# Side-chain swaps in a minibinder against a Bacillales cell-wall binding lipoprotein

Target, a cell-wall binding lipoprotein from Bacillales (possibly a single domain): MKKRFAGTALAAAMLLSACSFGASAEDRLSDAIGTIQEKEQPFLEAQEKMASLEKEEFGKFNEMMELTQEDREELSALAGEAGESADERLSLLEEGKEALDKAEKELSGLDEIGKDEEASVKEAVGKLKQSMSDRYAAHEEFSEVYEKTTGLQKELYNLATDEAADFQAIQQKVEAVNDGNAEVTAAADAFNEATEAVNEQKKAAYSAIGDTEEN

Starting binder: MTEEEKLKELAEEMIDAFLPRPRLRSLPTSPEESRKMSEEYLKEQEEAKKEAKEIVKKIVKKLKEKL

The predicted pose of the binder on its target:
Amino acid sequence: MKKRFAGTALAAAMLLSACSFGASAEDRLSDAIGTIQEKEQPFLEAQEKMASLEKEEFGKFNEMMELTQEDREELSALAGEAGESADERLSLLEEGKEALDKAEKELSGLDEIGKDEEASVKEAVGKLKQSMSDRYAAHEEFSEVYEKTTGLQKELYNLATDEAADFQAIQQKVEAVNDGNAEVTAAADAFNEATEAVNEQKKAAYSAIGDTEEN
Amino acid sequence: MTEEEKLKELAEEMIDAFLPRPRLRSLPTSPEESRKMSEEYLKEQEEAKKEAKEIVKKIVKKLKEKL
């Protein structure tokens, strides 16, 4: 029993050391990416809640547009609900920004992977890290236009209850919201393009590690 | 411009103002997850466009009844 355990432990330790050099880089990369993805989870949850609130606010605003000034209590209640929903969306946006800030702090874990590797692996992991940083910068741009556009939506909700507001004032505010939403959509598309770029660089980093193992 | 024409123009602009936005994607763990998210987004967009068009029709009809 002792001889079998001693022989097995020695062989396993030697095999793990030999495989650990290449597999350790692959395992460390996978662990670093997994940590980043886990830190992003509150951002994903916030995005789903924001999308649901956006849909509900569309319904509330359309109900407001069907009311008359004779329905002042219902009009005011819907405007208040829509405004509270917009504020909740801004709070959720901030929660998502905080989650991505925490995820961005984990990018330094990628520096450890490139330290003791061949130049090709260090370069590929460096490009991966840069693509992740670019993606978080794209989220900052998204957050800016999202906050601006949500502010315009709140102004529109208030304008719909304003007895002094004429039709042209409402139309101009809707147009401003539309322009803001186009900016939000473009920023969202840019963020998602950056996400695909990260996925491409992730594949390249794993491929670079695999190539060094074969040599 | 008539009040009906102004309201119709406003209602048509609302379709764009409140269409669902692309959801921001996490780092996907697989191509299957990425495809599923894209399919869900396209489905949500189409449903929102359909709903918005029905609301525009209701608003225009209500305005015509007042005229």

All structures and binding changes here are computational predictions, unconfirmed by measurement.

## R23→V

R23→V in the binder is expected to leave affinity about level with the parent sequence, meaning the best design so far, here the starting one. Position 23 lies in the loop between the binder's two helices and hydrogen-bonds to target N192 through its backbone. Valine keeps that bond, which may be why arginine is dispensable. The swap is not kept.

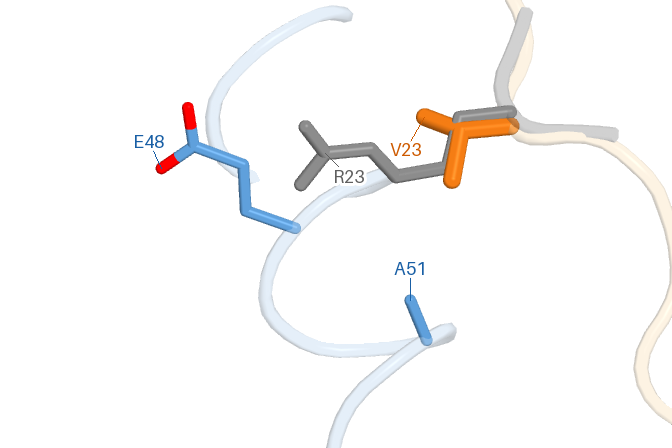
R23→V beside target E48 and A51, with the old side chain gray, the new one orange and target residues blue. Dashes in these pictures mark polar contacts in a single prediction; the description keeps to bonds found in a majority of the models.

## A17→R

By the model's reckoning, the A17→R mutant binds about as well as the parent sequence. In binder helix 1, alanine rests against target V177, and its backbone bonds to target N178 and N181. Arginine lies against N178 instead and retains only the bond to N181. The longer side chain brings no clear benefit, so alanine stays.

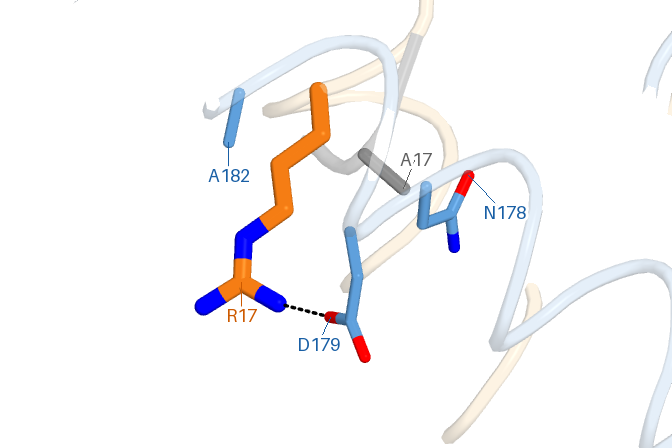
A17→R near target N178, D179 and A182, with the old binder overlaid on the new pose.

## R23→I

Introducing R23→I leaves the binder's predicted affinity essentially unchanged. Like valine, isoleucine preserves the backbone hydrogen bond to target N192 while removing the positive charge. This loop position appears to contribute mostly through its main chain. The parent sequence is retained.

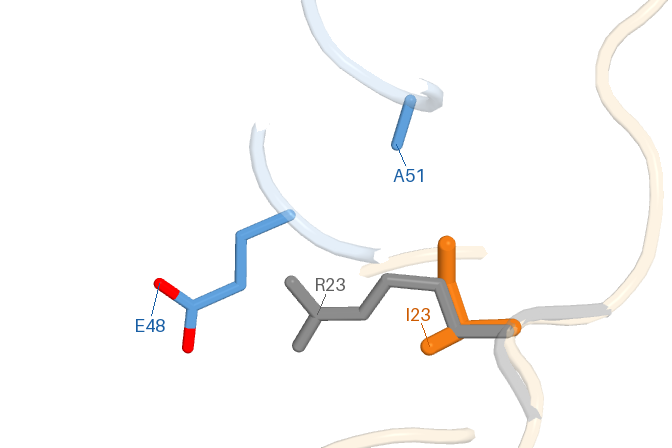
R23→I with target E48 and A51.

## L10→W

Following L10→W, the modelled complex shows much the same binding. Leucine in binder helix 1 sits against target F167, I170 and Q171. Tryptophan keeps the two hydrophobic partners but loses steady contact with Q171. The patch seems to accommodate a large ring without rewarding it, and the swap is dropped.

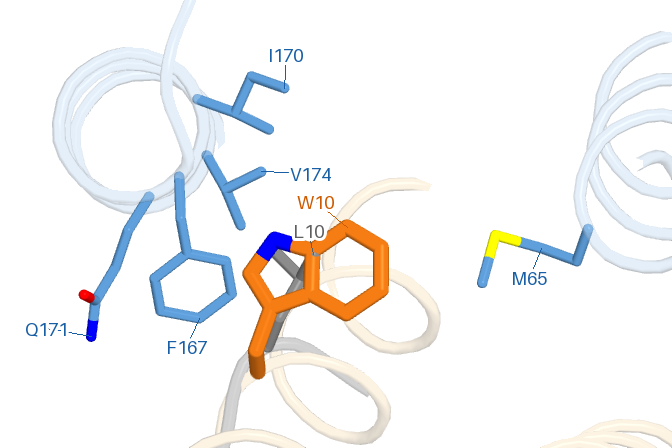
L10→W among target M65, F167, I170, Q171 and V174.

## K6→R

K6→R in the binder is expected to leave affinity intact. Both lysine and arginine at this helix 1 position lean on target F167. Each offers the ring a long aliphatic stem ending in a positive charge, which plausibly makes them interchangeable. Lysine stays.

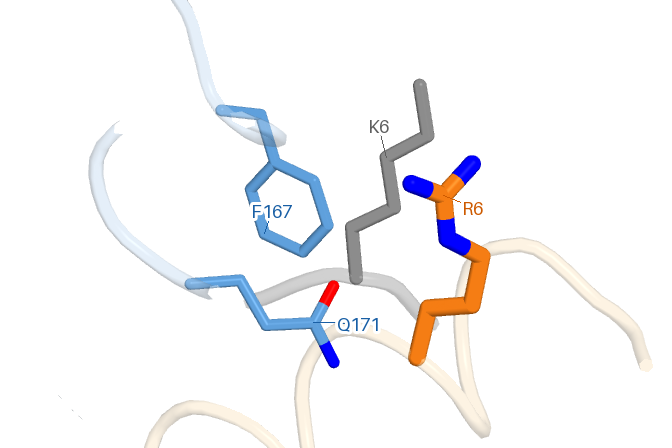
K6→R next to target F167 and Q171.

## R25→V

The R25→V mutant is computed to be about as good a binder as the parent sequence. The loop arginine forms a salt bridge with target E196 and backbone hydrogen bonds to target R135 and N192. Valine gives up the bridge, keeps those bonds, and adds packing and a backbone bond to target T195. The charge pair therefore looks replaceable, though the swap is not adopted.

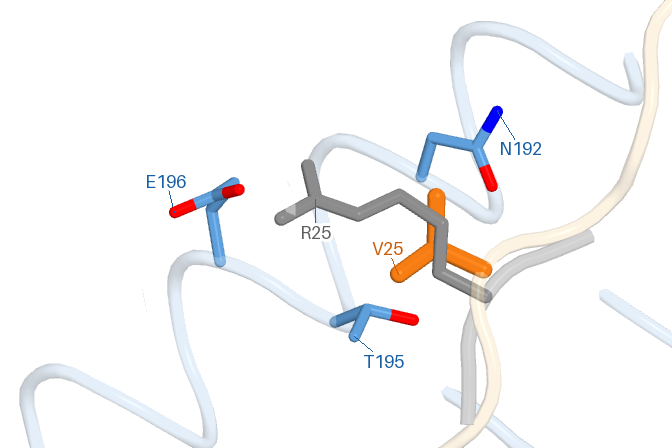
R25→V with target N192, T195 and E196.

## L27→V

Introducing L27→V makes little difference to predicted affinity. The loop leucine reaches target Q37, E40, R135 and V198, whereas the shorter valine meets only V198. A new backbone bond from binder R25 to target T195 may offset the lost packing. Leucine remains in the parent sequence.

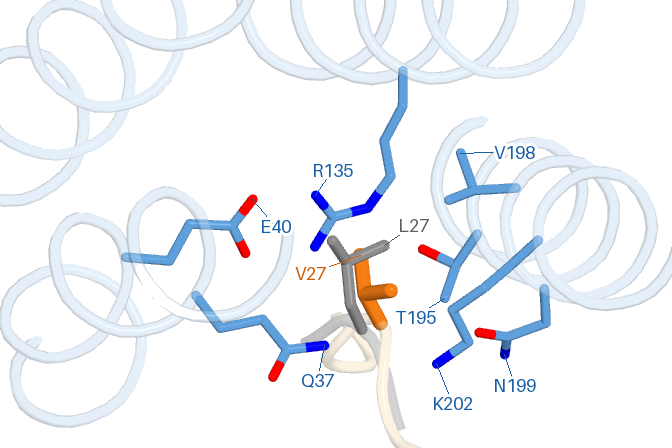
L27→V amid target Q37, E40, R135, T195, V198, N199 and K202.

## I15→V

Following I15→V, the complex shows greatly improved predicted binding. Isoleucine in binder helix 1 has no consistent target partner, but valine settles against target F58. Binder L19 also reaches F58, binder P20 meets target E54, and the backbone of binder A17 bonds to target Q153. Some contacts go, including that of binder F18 with target F58.

Since a smaller side chain gains contact, the likely explanation is that the end of the helix and the adjoining loop seat differently. This mutant becomes the parent sequence.

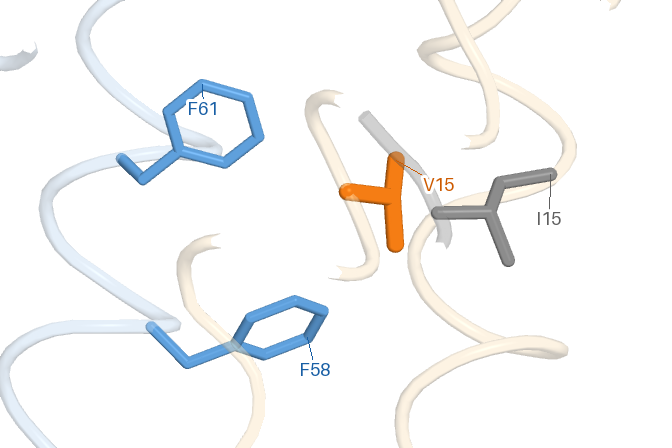
I15→V by target F58 and F61, with the old binder overlaid on the new pose.

## F18→W + R21→Q

F18→W + R21→Q in the binder is expected to lower affinity sharply. In helix 1, tryptophan keeps phenylalanine's contacts with target F61, Q153, L156 and Y157, adds a hydrogen bond to Y157, and reaches target F58. Meanwhile, binder V15 and L19 both lose F58. In the loop, glutamine gives up arginine's contacts with target E54, Y146, T149 and T150, while holding target N181 and V184 and gaining T185.

The larger ring may displace its neighbours, or glutamine may anchor the loop less well; this mutant cannot separate the two. Neither swap is kept.

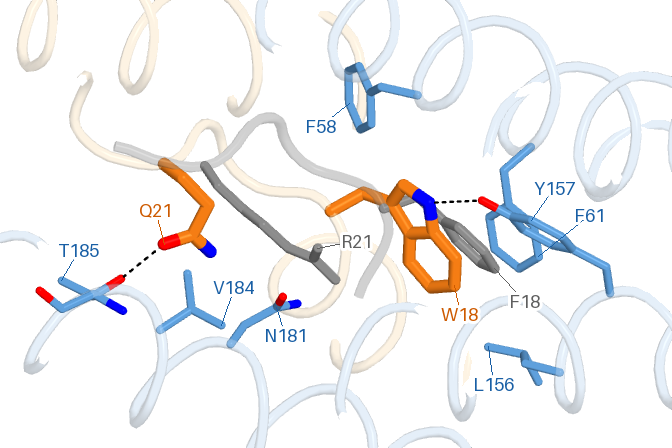
F18→W + R21→Q with target F58, F61, L156, Y157, N181, V184 and T185.

## I55→N

By the model's reckoning, the I55→N mutant roughly matches the parent sequence. Isoleucine in binder helix 2 lies against target N62, M65 and E66, while asparagine only grazes N62 and E66. This partly polar patch apparently depends little on a hydrophobic partner at position 55. Isoleucine stays.

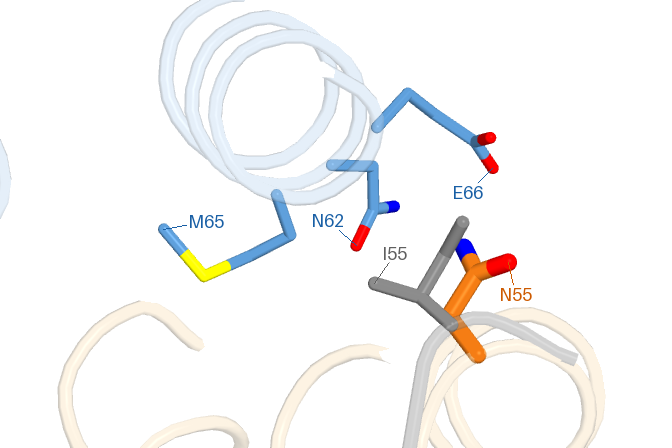
I55→N facing target N62, M65 and E66.

## L27→I

Introducing L27→I decreases the binder's predicted affinity. The loop residue still meets target R135 and V198 but trades target Q37 for E40. Losses elsewhere include binder R25's packing with target T195 and binder P20's with target E54. Branching near the backbone is not a sufficient explanation, because valine shares it and is tolerated, albeit in the starting binder. The cause remains unclear, and the swap is dropped.

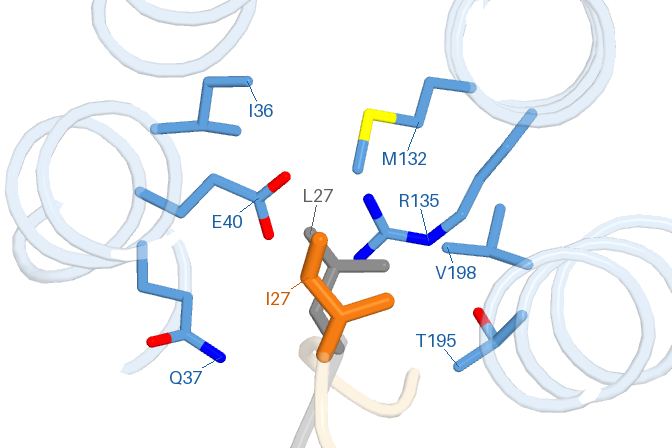
L27→I among target I36, Q37, E40, M132, R135, T195 and V198.

## E13→N

Following E13→N, the modelled complex shows impaired binding. Either residue in binder helix 1 makes the same backbone hydrogen bond to target N178, so local contacts do not explain the decline. The losses are in helix 2, where binder I55 leaves target E66 and binder K66 leaves target D162 and F167. Asparagine suits helices less well than glutamate and might unsettle the fold. Glutamate stays.

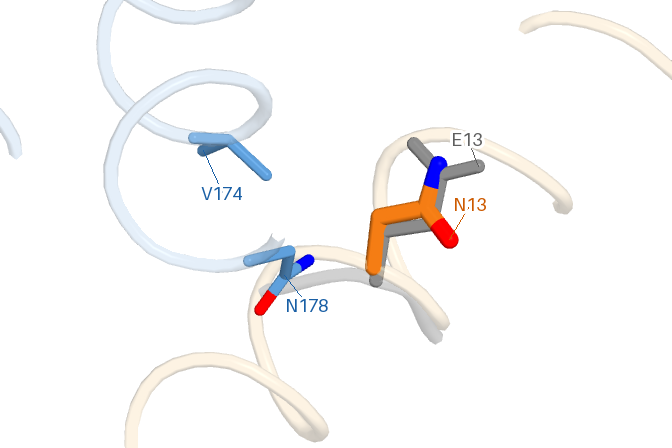
E13→N beside target V174 and N178.

## R25→S

R25→S in the binder is expected to leave affinity about where it is. Serine preserves the loop's backbone bonds to target R135 and N192. The backbone bond to target T195 goes, but the hydroxyl bonds to both N192 and T195. As with valine, a short side chain seems sufficient while the main chain stays anchored. The parent sequence is unchanged.

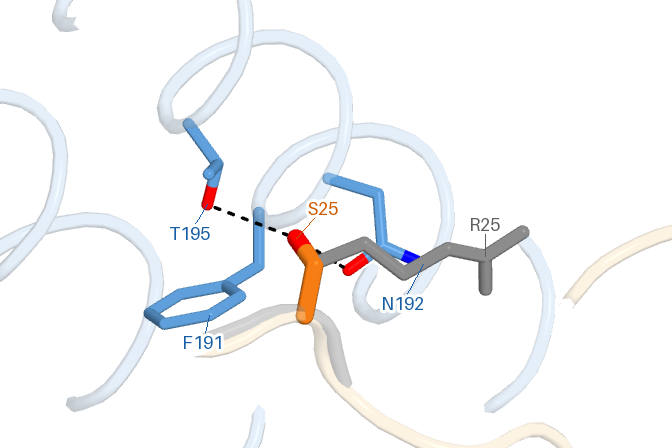
R25→S with target F191, N192 and T195.

## A48→L

The A48→L mutant is predicted to be a stronger binder than the parent sequence. Alanine in binder helix 2 already touches target F58, and leucine keeps that partner. Its larger hydrophobic surface probably covers more of the ring, complementing binder V15 and L19. The swap is carried forward alongside I15→V.

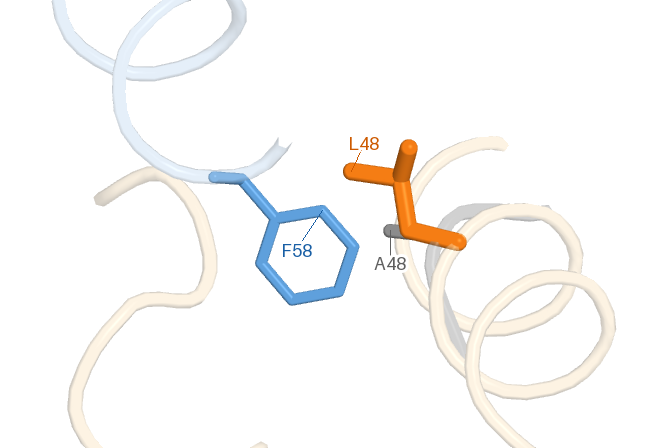
A48→L against target F58.

## R21→H + P28→S

Introducing R21→H + P28→S increases the binder's predicted affinity. Both positions are in the loop. Arginine hydrogen-bonds to target T150, Q153 and N181, but places its positive charge near target R89. Histidine loses those bonds and the like-charge pairing, keeps the backbone bond to target E54, and nestles against target E54, Y146, N181 and V184. Proline has no lasting target contact, and serine merely brushes target Q37.

A mostly neutral histidine may relieve repulsion, or serine may let the loop relax. Neither is tested alone, so neither can take the credit. Both enter the parent sequence.

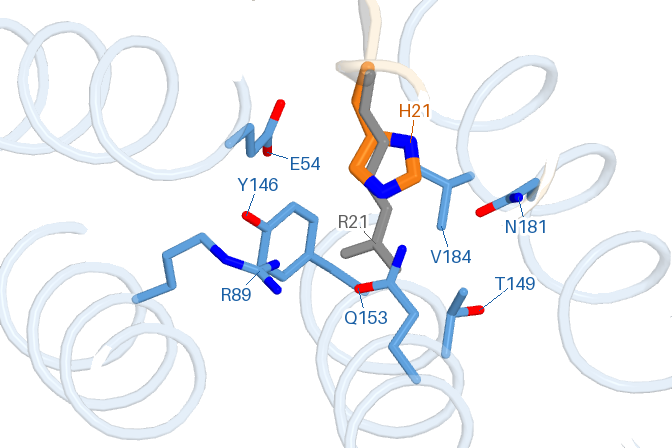
R21→H among target E54, R89, Y146, T149, Q153, N181 and V184.

## H21→K

Following H21→K, the complex shows essentially unchanged predicted binding. Lysine keeps the backbone bond to target E54 and the packing with target E54, N181 and V184. It loses target Y146 but hydrogen-bonds to N181. A positive charge is thus tolerated here, which cautions against explaining the previous gain by charge removal alone. Histidine stays.

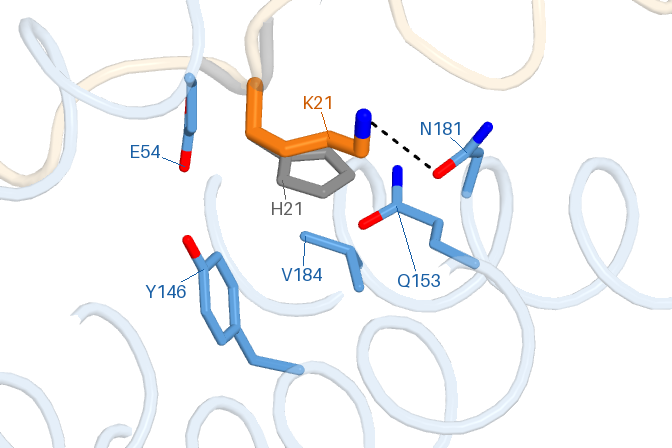
H21→K with target E54, Y146, Q153, N181 and V184.

## L27→D + K58→Y

L27→D + K58→Y in the binder is expected to lower affinity. In the loop, aspartate replaces leucine's packing with hydrogen bonds to target Q37, N199 and K202 and a salt bridge to K202, but sits near the negative charge of target E40. In helix 2, tyrosine loses lysine's salt bridge to target E66 and finds no regular partner. Lost packing, repulsion or the broken bridge could each contribute. Both swaps are dropped.

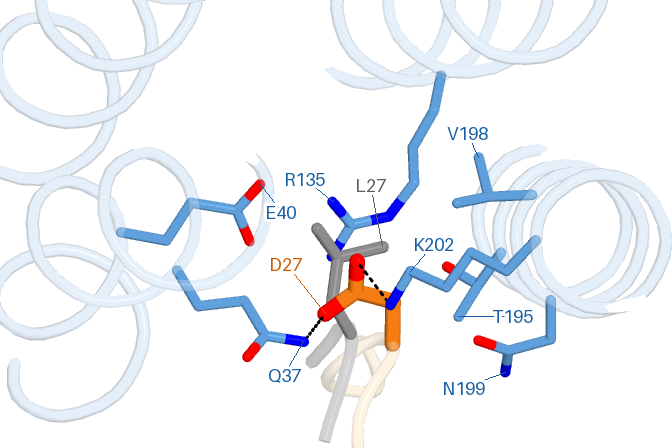
L27→D amid target Q37, E40, R135, T195, V198, N199 and K202.

## E44→S + L67→R

By the model's reckoning, the E44→S + L67→R mutant is a far weaker binder than the parent sequence. Glutamate in binder helix 2 forms a salt bridge with target K55, and the binder's terminal leucine rests on target F167. Neither replacement holds a target contact, and binder L7 also loses F167. Both the charge pair and the hydrophobic cluster may matter, though their shares are unknown. Neither swap is kept.

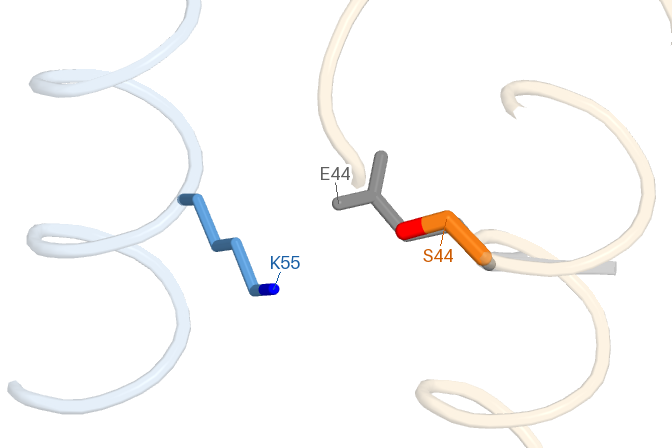
E44→S near target K55.

## I15→V + R21→H + P28→S + A48→L

The best design overall carries these four swaps. It is predicted to bind far better than the starting binder, and its interface is modelled with confidence.

Final binder: MTEEEKLKELAEEMVDAFLPHPRLRSLSTSPEESRKMSEEYLKEQEELKKEAKEIVKKIVKKLKEKL

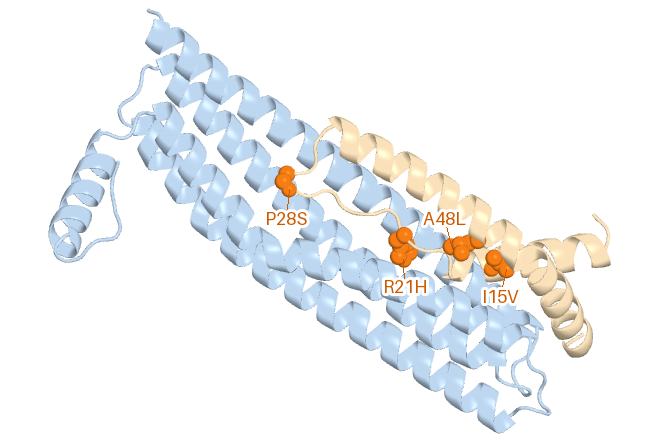
The final complex, with the target pale blue, the binder pale orange and side chains that differ from the start as orange spheres.

## What the predictions favor

The clearest preference is for aliphatic side chains around target F58. Valine at binder position 15 and leucine at 48 each improve predicted binding as single swaps, and binder L19 shares that ring. Nearby, binder F18 supplies an aromatic partner for target F61, L156 and Y157, while binder L7, L10, L63 and L67 gather around target F167.

In the binder loop, L24 lies against target F43, F142 and F191, although it is never varied. Binder positions 23 and 25 hold target N192 through their backbones and tolerate smaller, uncharged side chains. Histidine and lysine serve comparably at binder position 21 when serine is at 28. At binder position 27, nothing tried improves on leucine.

The predictions argue against isoleucine at binder position 27 and asparagine at 13. They also disfavor F18→W + R21→Q, L27→D + K58→Y and E44→S + L67→R, each judged only as a pair. The cautious choice is to preserve the hydrophobic contacts of binder F18, L27 and L67, along with the salt bridges from binder E44 to target K55 and from binder K58 to target E66.